Researcher: The target is the phosphate transport regulatory protein PhoU from Halobacteria, or possibly one domain of it: MNRRYLAIENDCVDLLALQQPVAGDLRFIVASFKMVTDLERVGDLATNLGQYAVAAEGDRYPAVDVGQIGTVAAEMVEDATRAYADEDADLCREIDARDDYLDDLCGRASRTVTEELLTADSPDDVEAVVADVRRLLLTVRDLERVGDHAVNVAGRTLYAVENSEELLR

The starting design is an 81-residue minibinder: NEDKEFRDFKKKIEEFRKLVIKRLKFIVSLLREFVEDGGDTEEIKEEYKKFWKKMDADIDKPIDELEKNMKKMKKFIKKKS

Where does it sit?

Modeller: Its first helix lies along a mostly helical site, touching target residues such as Phe33, Leu39, Ala46, Gly70 and Val77. Its second runs back past target Val54, Val36 and Arg4. All the complexes are models, and the outcomes are predictions drawn from them rather than measurements. Each variant is compared with the template, meaning the best design so far.

Researcher: What does the swap F16L do in the first helix?

Modeller: Predicted affinity decreases. Binder Phe16 rests against target Leu39 and Glu40, whereas the leucine meets target Ser32 and Phe33 in a different binding arrangement. The larger ring may help hold the helix in register.

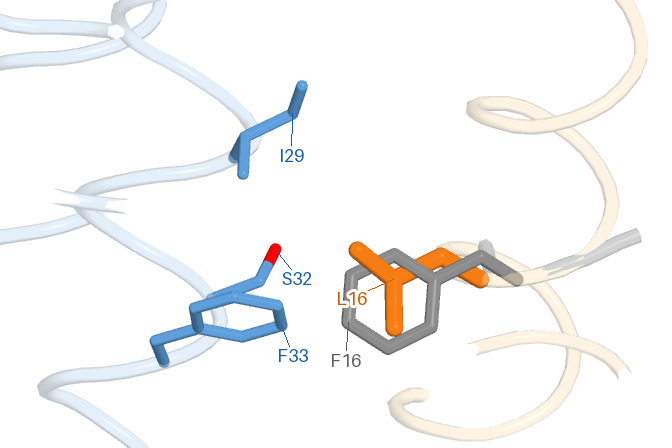
F16L near target Ile29, Ser32 and Phe33, with the old binder laid onto the new pose, the old side chain gray, the new one orange and target residues blue. Each close-up shows one of several predicted models, with close polar atoms joined by dashes; the text counts only contacts that most of the models share.

Researcher: And K49P, in the second helix?

Modeller: It lowers predicted affinity. Neither side chain keeps a target contact, but the binder shifts and its Trp52 leaves target Ala46, while new contacts form farther along. Proline lacks the backbone NH for a helical hydrogen bond, so it may distort the helix.

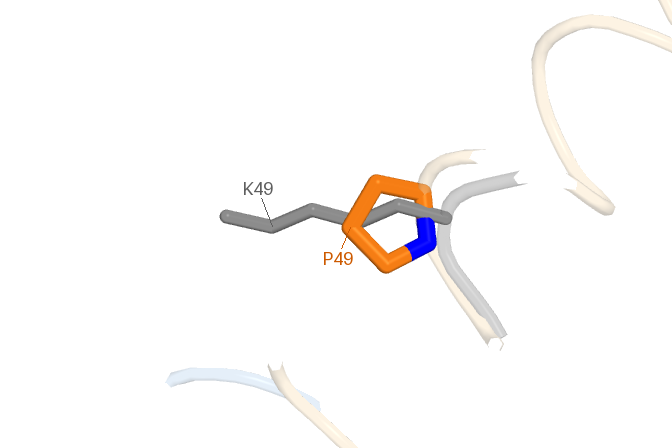
K49P, with the old binder overlaid on the new pose and no target residue near enough to draw.

Researcher: What about K4A/F16R/R32D?

Modeller: Predicted affinity decreases sharply, and the binder cannot be placed reliably. In the template, Lys4 has no lasting partner, Phe16 meets target Leu39 and Glu40, and Arg32 touches target Gly67. Putting a charge in place of the ring could be costly, but the three swaps aren't separated.

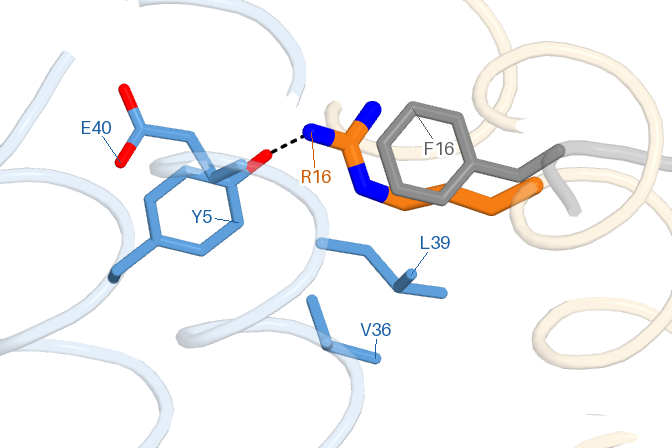
F16R with target Tyr5, Val36, Leu39 and Glu40.

Researcher: How does F6S/R23L/E67D fare?

Modeller: Predicted affinity is about unchanged, so the template stays. Binder position 6 lets go of target Phe28 and Ile29, position 23 keeps target Ala46 but loses its hydrogen bond to Thr47, and position 67 loses its salt bridge to target Arg4. Those interactions look dispensable, though effects could offset one another.

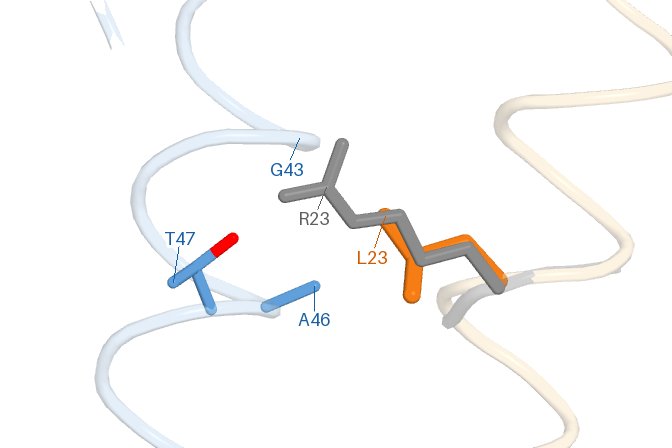
R23L beside target Gly43, Ala46 and Thr47.

Researcher: What happens with I21R/L24I/V35I?

Modeller: There is a decrease in predicted affinity. The binder docks differently: its position 21 moves from target Glu78 to Tyr84 and Ala85, position 24 leaves target Ala74, Val77 and Val146 for Leu39 and Thr81, and position 35 reaches target Gly70. Leucine may fit its nonpolar patch better than isoleucine, but no single swap can be blamed.

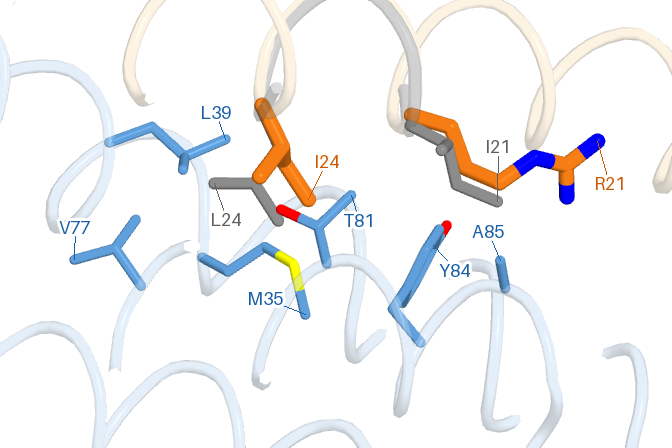
L24I and I21R near target Leu39, Val77, Thr81 and Tyr84, with the old binder overlaid on the new pose.

Researcher: And I63Y, in the second helix?

Modeller: Predicted affinity increases, and this becomes the template. Binder Ile63 touches only target Arg4, while tyrosine also reaches Met1, Ile8, Val36 and Glu40. The broader ring probably fills unused space, outweighing the lost contact between binder Phe34 and target Ala53.

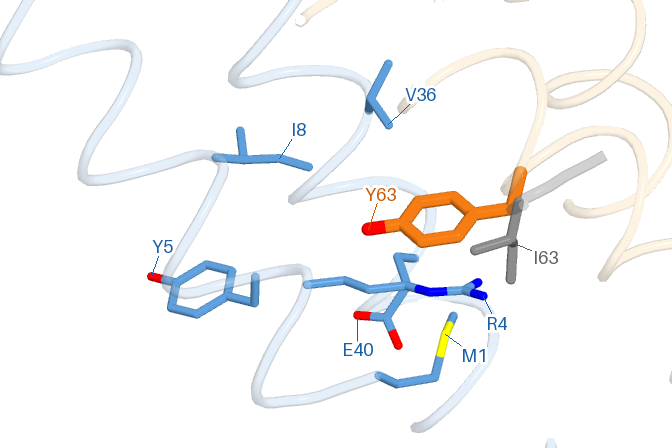
I63Y among target Met1, Arg4, Ile8, Val36 and Glu40.

Researcher: What comes of V20L, midway along the first helix?

Modeller: A large decrease in predicted affinity. Binder Val20 nestles against target Leu39 and Val42, but leucine ends up by Ser32 and Tyr84 as the binder repositions. The original spot may have no room for another carbon.

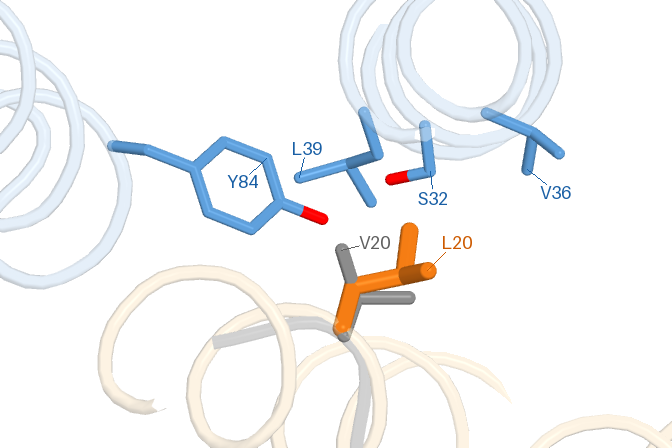
V20L near target Ser32, Val36, Leu39 and Tyr84, with the old binder overlaid on the new pose.

Researcher: What about the charge reversal E67R?

Modeller: It increases predicted affinity and joins I63Y in the template. Binder Glu67 pairs with target Arg4, whereas arginine pairs with target Asp11 and lies along Ala7 and Ile8. Its long chain may suit that mixed nonpolar and acidic patch, although binder Asp64 also loses its bridge to target Arg4.

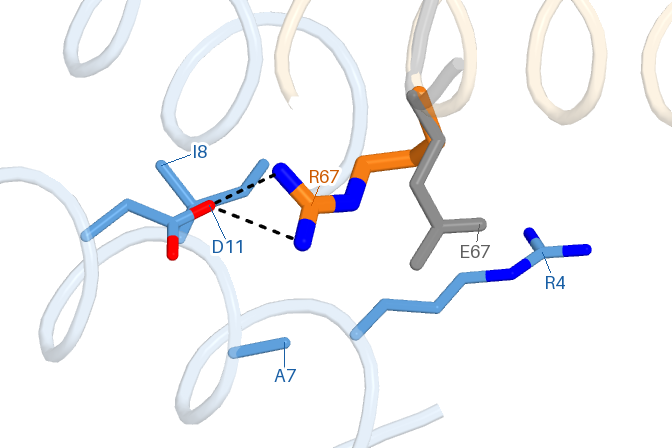
E67R with target Arg4, Ala7, Ile8 and Asp11.

Researcher: How does G39S/L66H/R67F compare?

Modeller: Predicted affinity falls steeply. Binder Phe67 touches target Arg4, Tyr5 and Ile8 but cannot form the Asp11 bridge. Binder His66 keeps target Val36 and adds Tyr5, while loop position 39 loses a faint contact with target Gly58. The missing charge, a polar histidine against valine or a less flexible loop could each contribute.

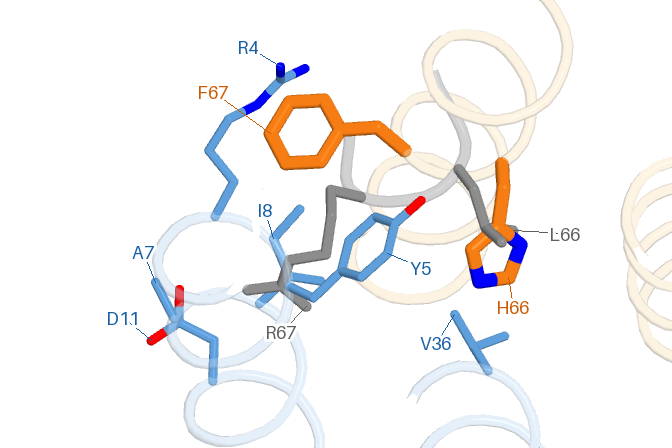
R67F and L66H with target Arg4, Tyr5, Ile8, Asp11 and Val36.

Researcher: And F6V/R17G/K45R?

Modeller: Predicted affinity increases, so all three enter the template. Binder Arg45 hydrogen-bonds to the target backbone at Val54 and Ala56, where lysine bonds only to Val54. Binder Val6 keeps target Ile29 but not Phe28, and binder Gly17 gives up target Thr81 and only grazes Leu39. Elsewhere, binder Lys10 gains target Tyr84 and Ala85, though binder Arg67 loses its bridge and Asp3 nears the like-charged target Asp25. The added backbone bonding may help, but the gain belongs to the set.

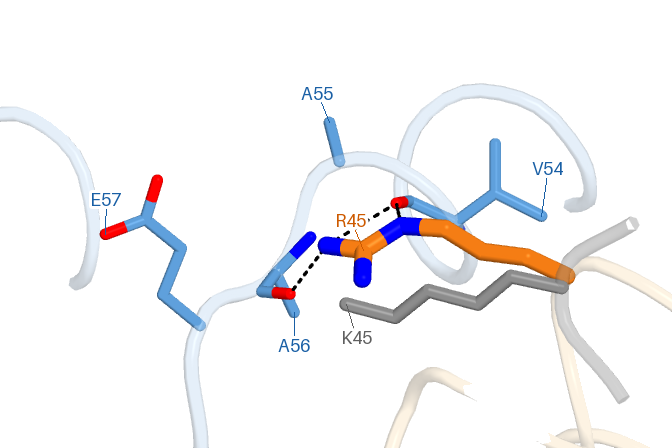
K45R beside target Val54, Ala55, Ala56 and Glu57.

Researcher: What does V28R do in the first helix?

Modeller: It decreases predicted affinity greatly. Both side chains touch target Gly70 and Thr71, so the partners alone don't explain it. A long, charged chain may fit poorly where helices approach closely, and binder Thr41 does lose its hydrogen bond to target Ala56.

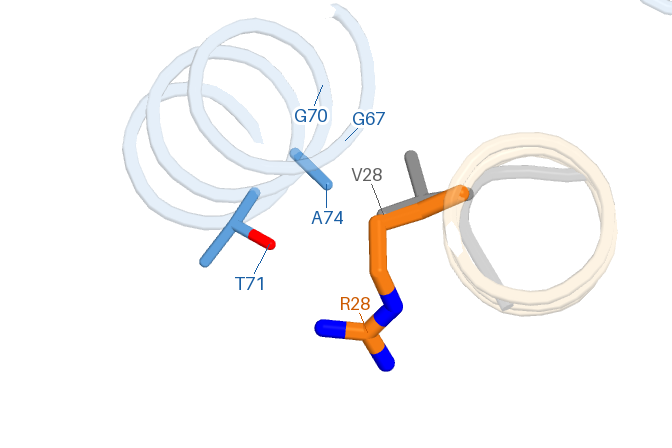
V28R with target Gly67, Gly70, Thr71 and Ala74.

Researcher: What about E14I?

Modeller: Predicted affinity holds about level, and the swap isn't kept. Either side chain lies against target Tyr84 and Ala85, suggesting little reward for being nonpolar there.

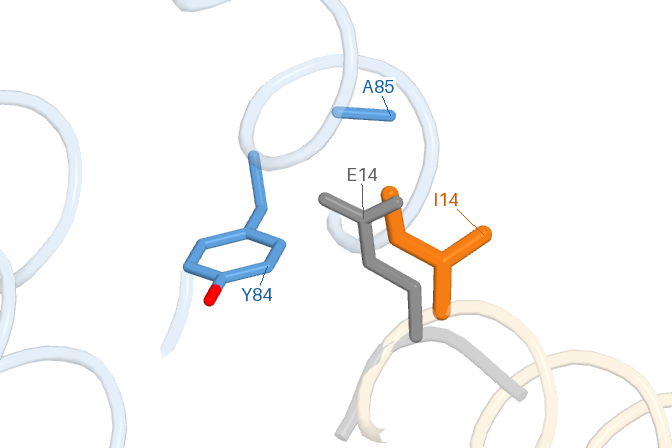
E14I next to target Tyr84 and Ala85.

Researcher: And R23I?

Modeller: There is little change in predicted affinity, and the template stands. Arginine leans on target Ala46, while isoleucine only brushes it and Met1. Binder Trp52 also loses target Ala46 and Thr47. Together with the earlier leucine variant, this suggests position 23 is tolerant.

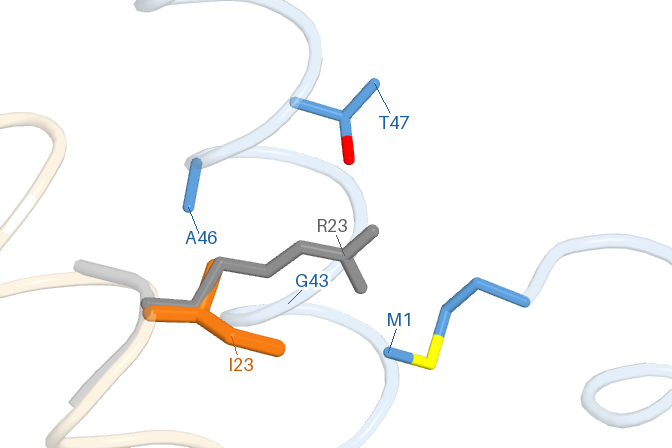
R23I near target Met1, Gly43, Ala46 and Thr47.

Researcher: How does F9W fare?

Modeller: Predicted affinity decreases. Tryptophan keeps phenylalanine's partners, target Ser32 and Phe33, while distant binder Leu31 loses target Leu143. The bulkier ring may nudge the helix, though the contacts don't settle that.

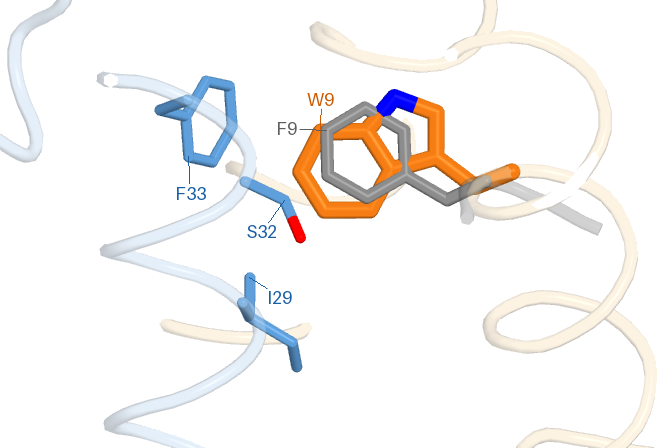
F9W with target Ile29, Ser32 and Phe33.

Researcher: And F9L, at the same position?

Modeller: Predicted affinity stays roughly the same, so binder Phe9 remains. Leucine also meets target Ser32 and Phe33, which suggests that size matters more here than aromaticity.

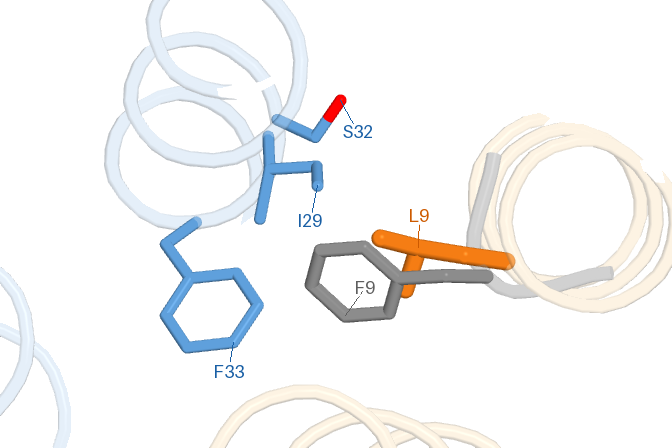
F9L with target Ile29, Ser32 and Phe33.

Researcher: What does I77V do in the second helix?

Modeller: It leaves predicted affinity essentially unchanged and isn't adopted. Binder Ile77 touches target Leu26 and Ile29, and the shorter valine keeps only Ile29, so the Leu26 contact probably adds little.

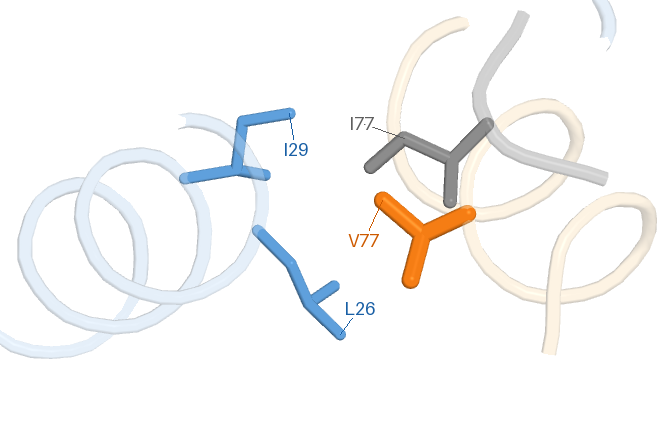
I77V beside target Leu26 and Ile29.

Researcher: Which design is best overall?

Modeller: The one carrying F6V/R17G/K45R/I63Y/E67R, with a confidently modelled interface and predicted affinity far above the start: NEDKEVRDFKKKIEEFGKLVIKRLKFIVSLLREFVEDGGDTEEIREEYKKFWKKMDADIDKPYDELRKNMKKMKKFIKKKS

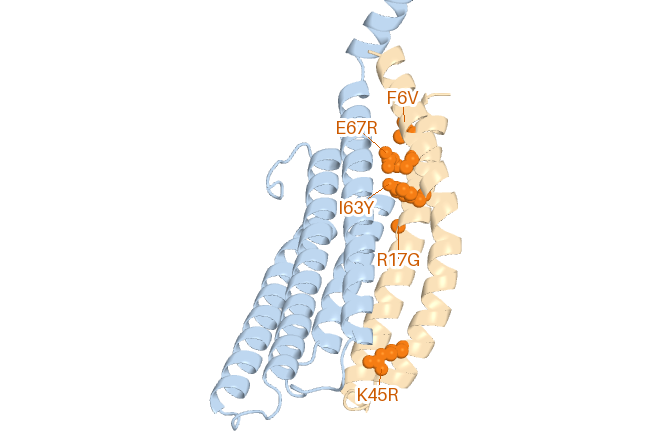
The whole final complex, with the target pale blue, the binder pale orange and side chains that differ from the start as orange spheres.

Researcher: So what does this target want from a binder?

Modeller: The predictions favor a closely fitted nonpolar face on the binder's first helix: phenylalanine or leucine at 9, phenylalanine at 16, small valines at 20 and 28, and probably leucine at 24. That face runs from target Phe33 past Leu39 and Val77 to Gly70.

On the second helix, they favor tyrosine at 63, which hydrogen-bonds to target Glu40 in the final model, and arginine at 67, although its salt bridge doesn't persist. Arginine at 45, bonding to the target backbone, is supported only alongside the smaller residues at 6 and 17. Binder positions 14, 23 and 77 tolerate the swaps tried.

The predictions disfavor tryptophan at 9, leucine at 16 or 20, a long charged chain at 28, and proline within the helix at 49.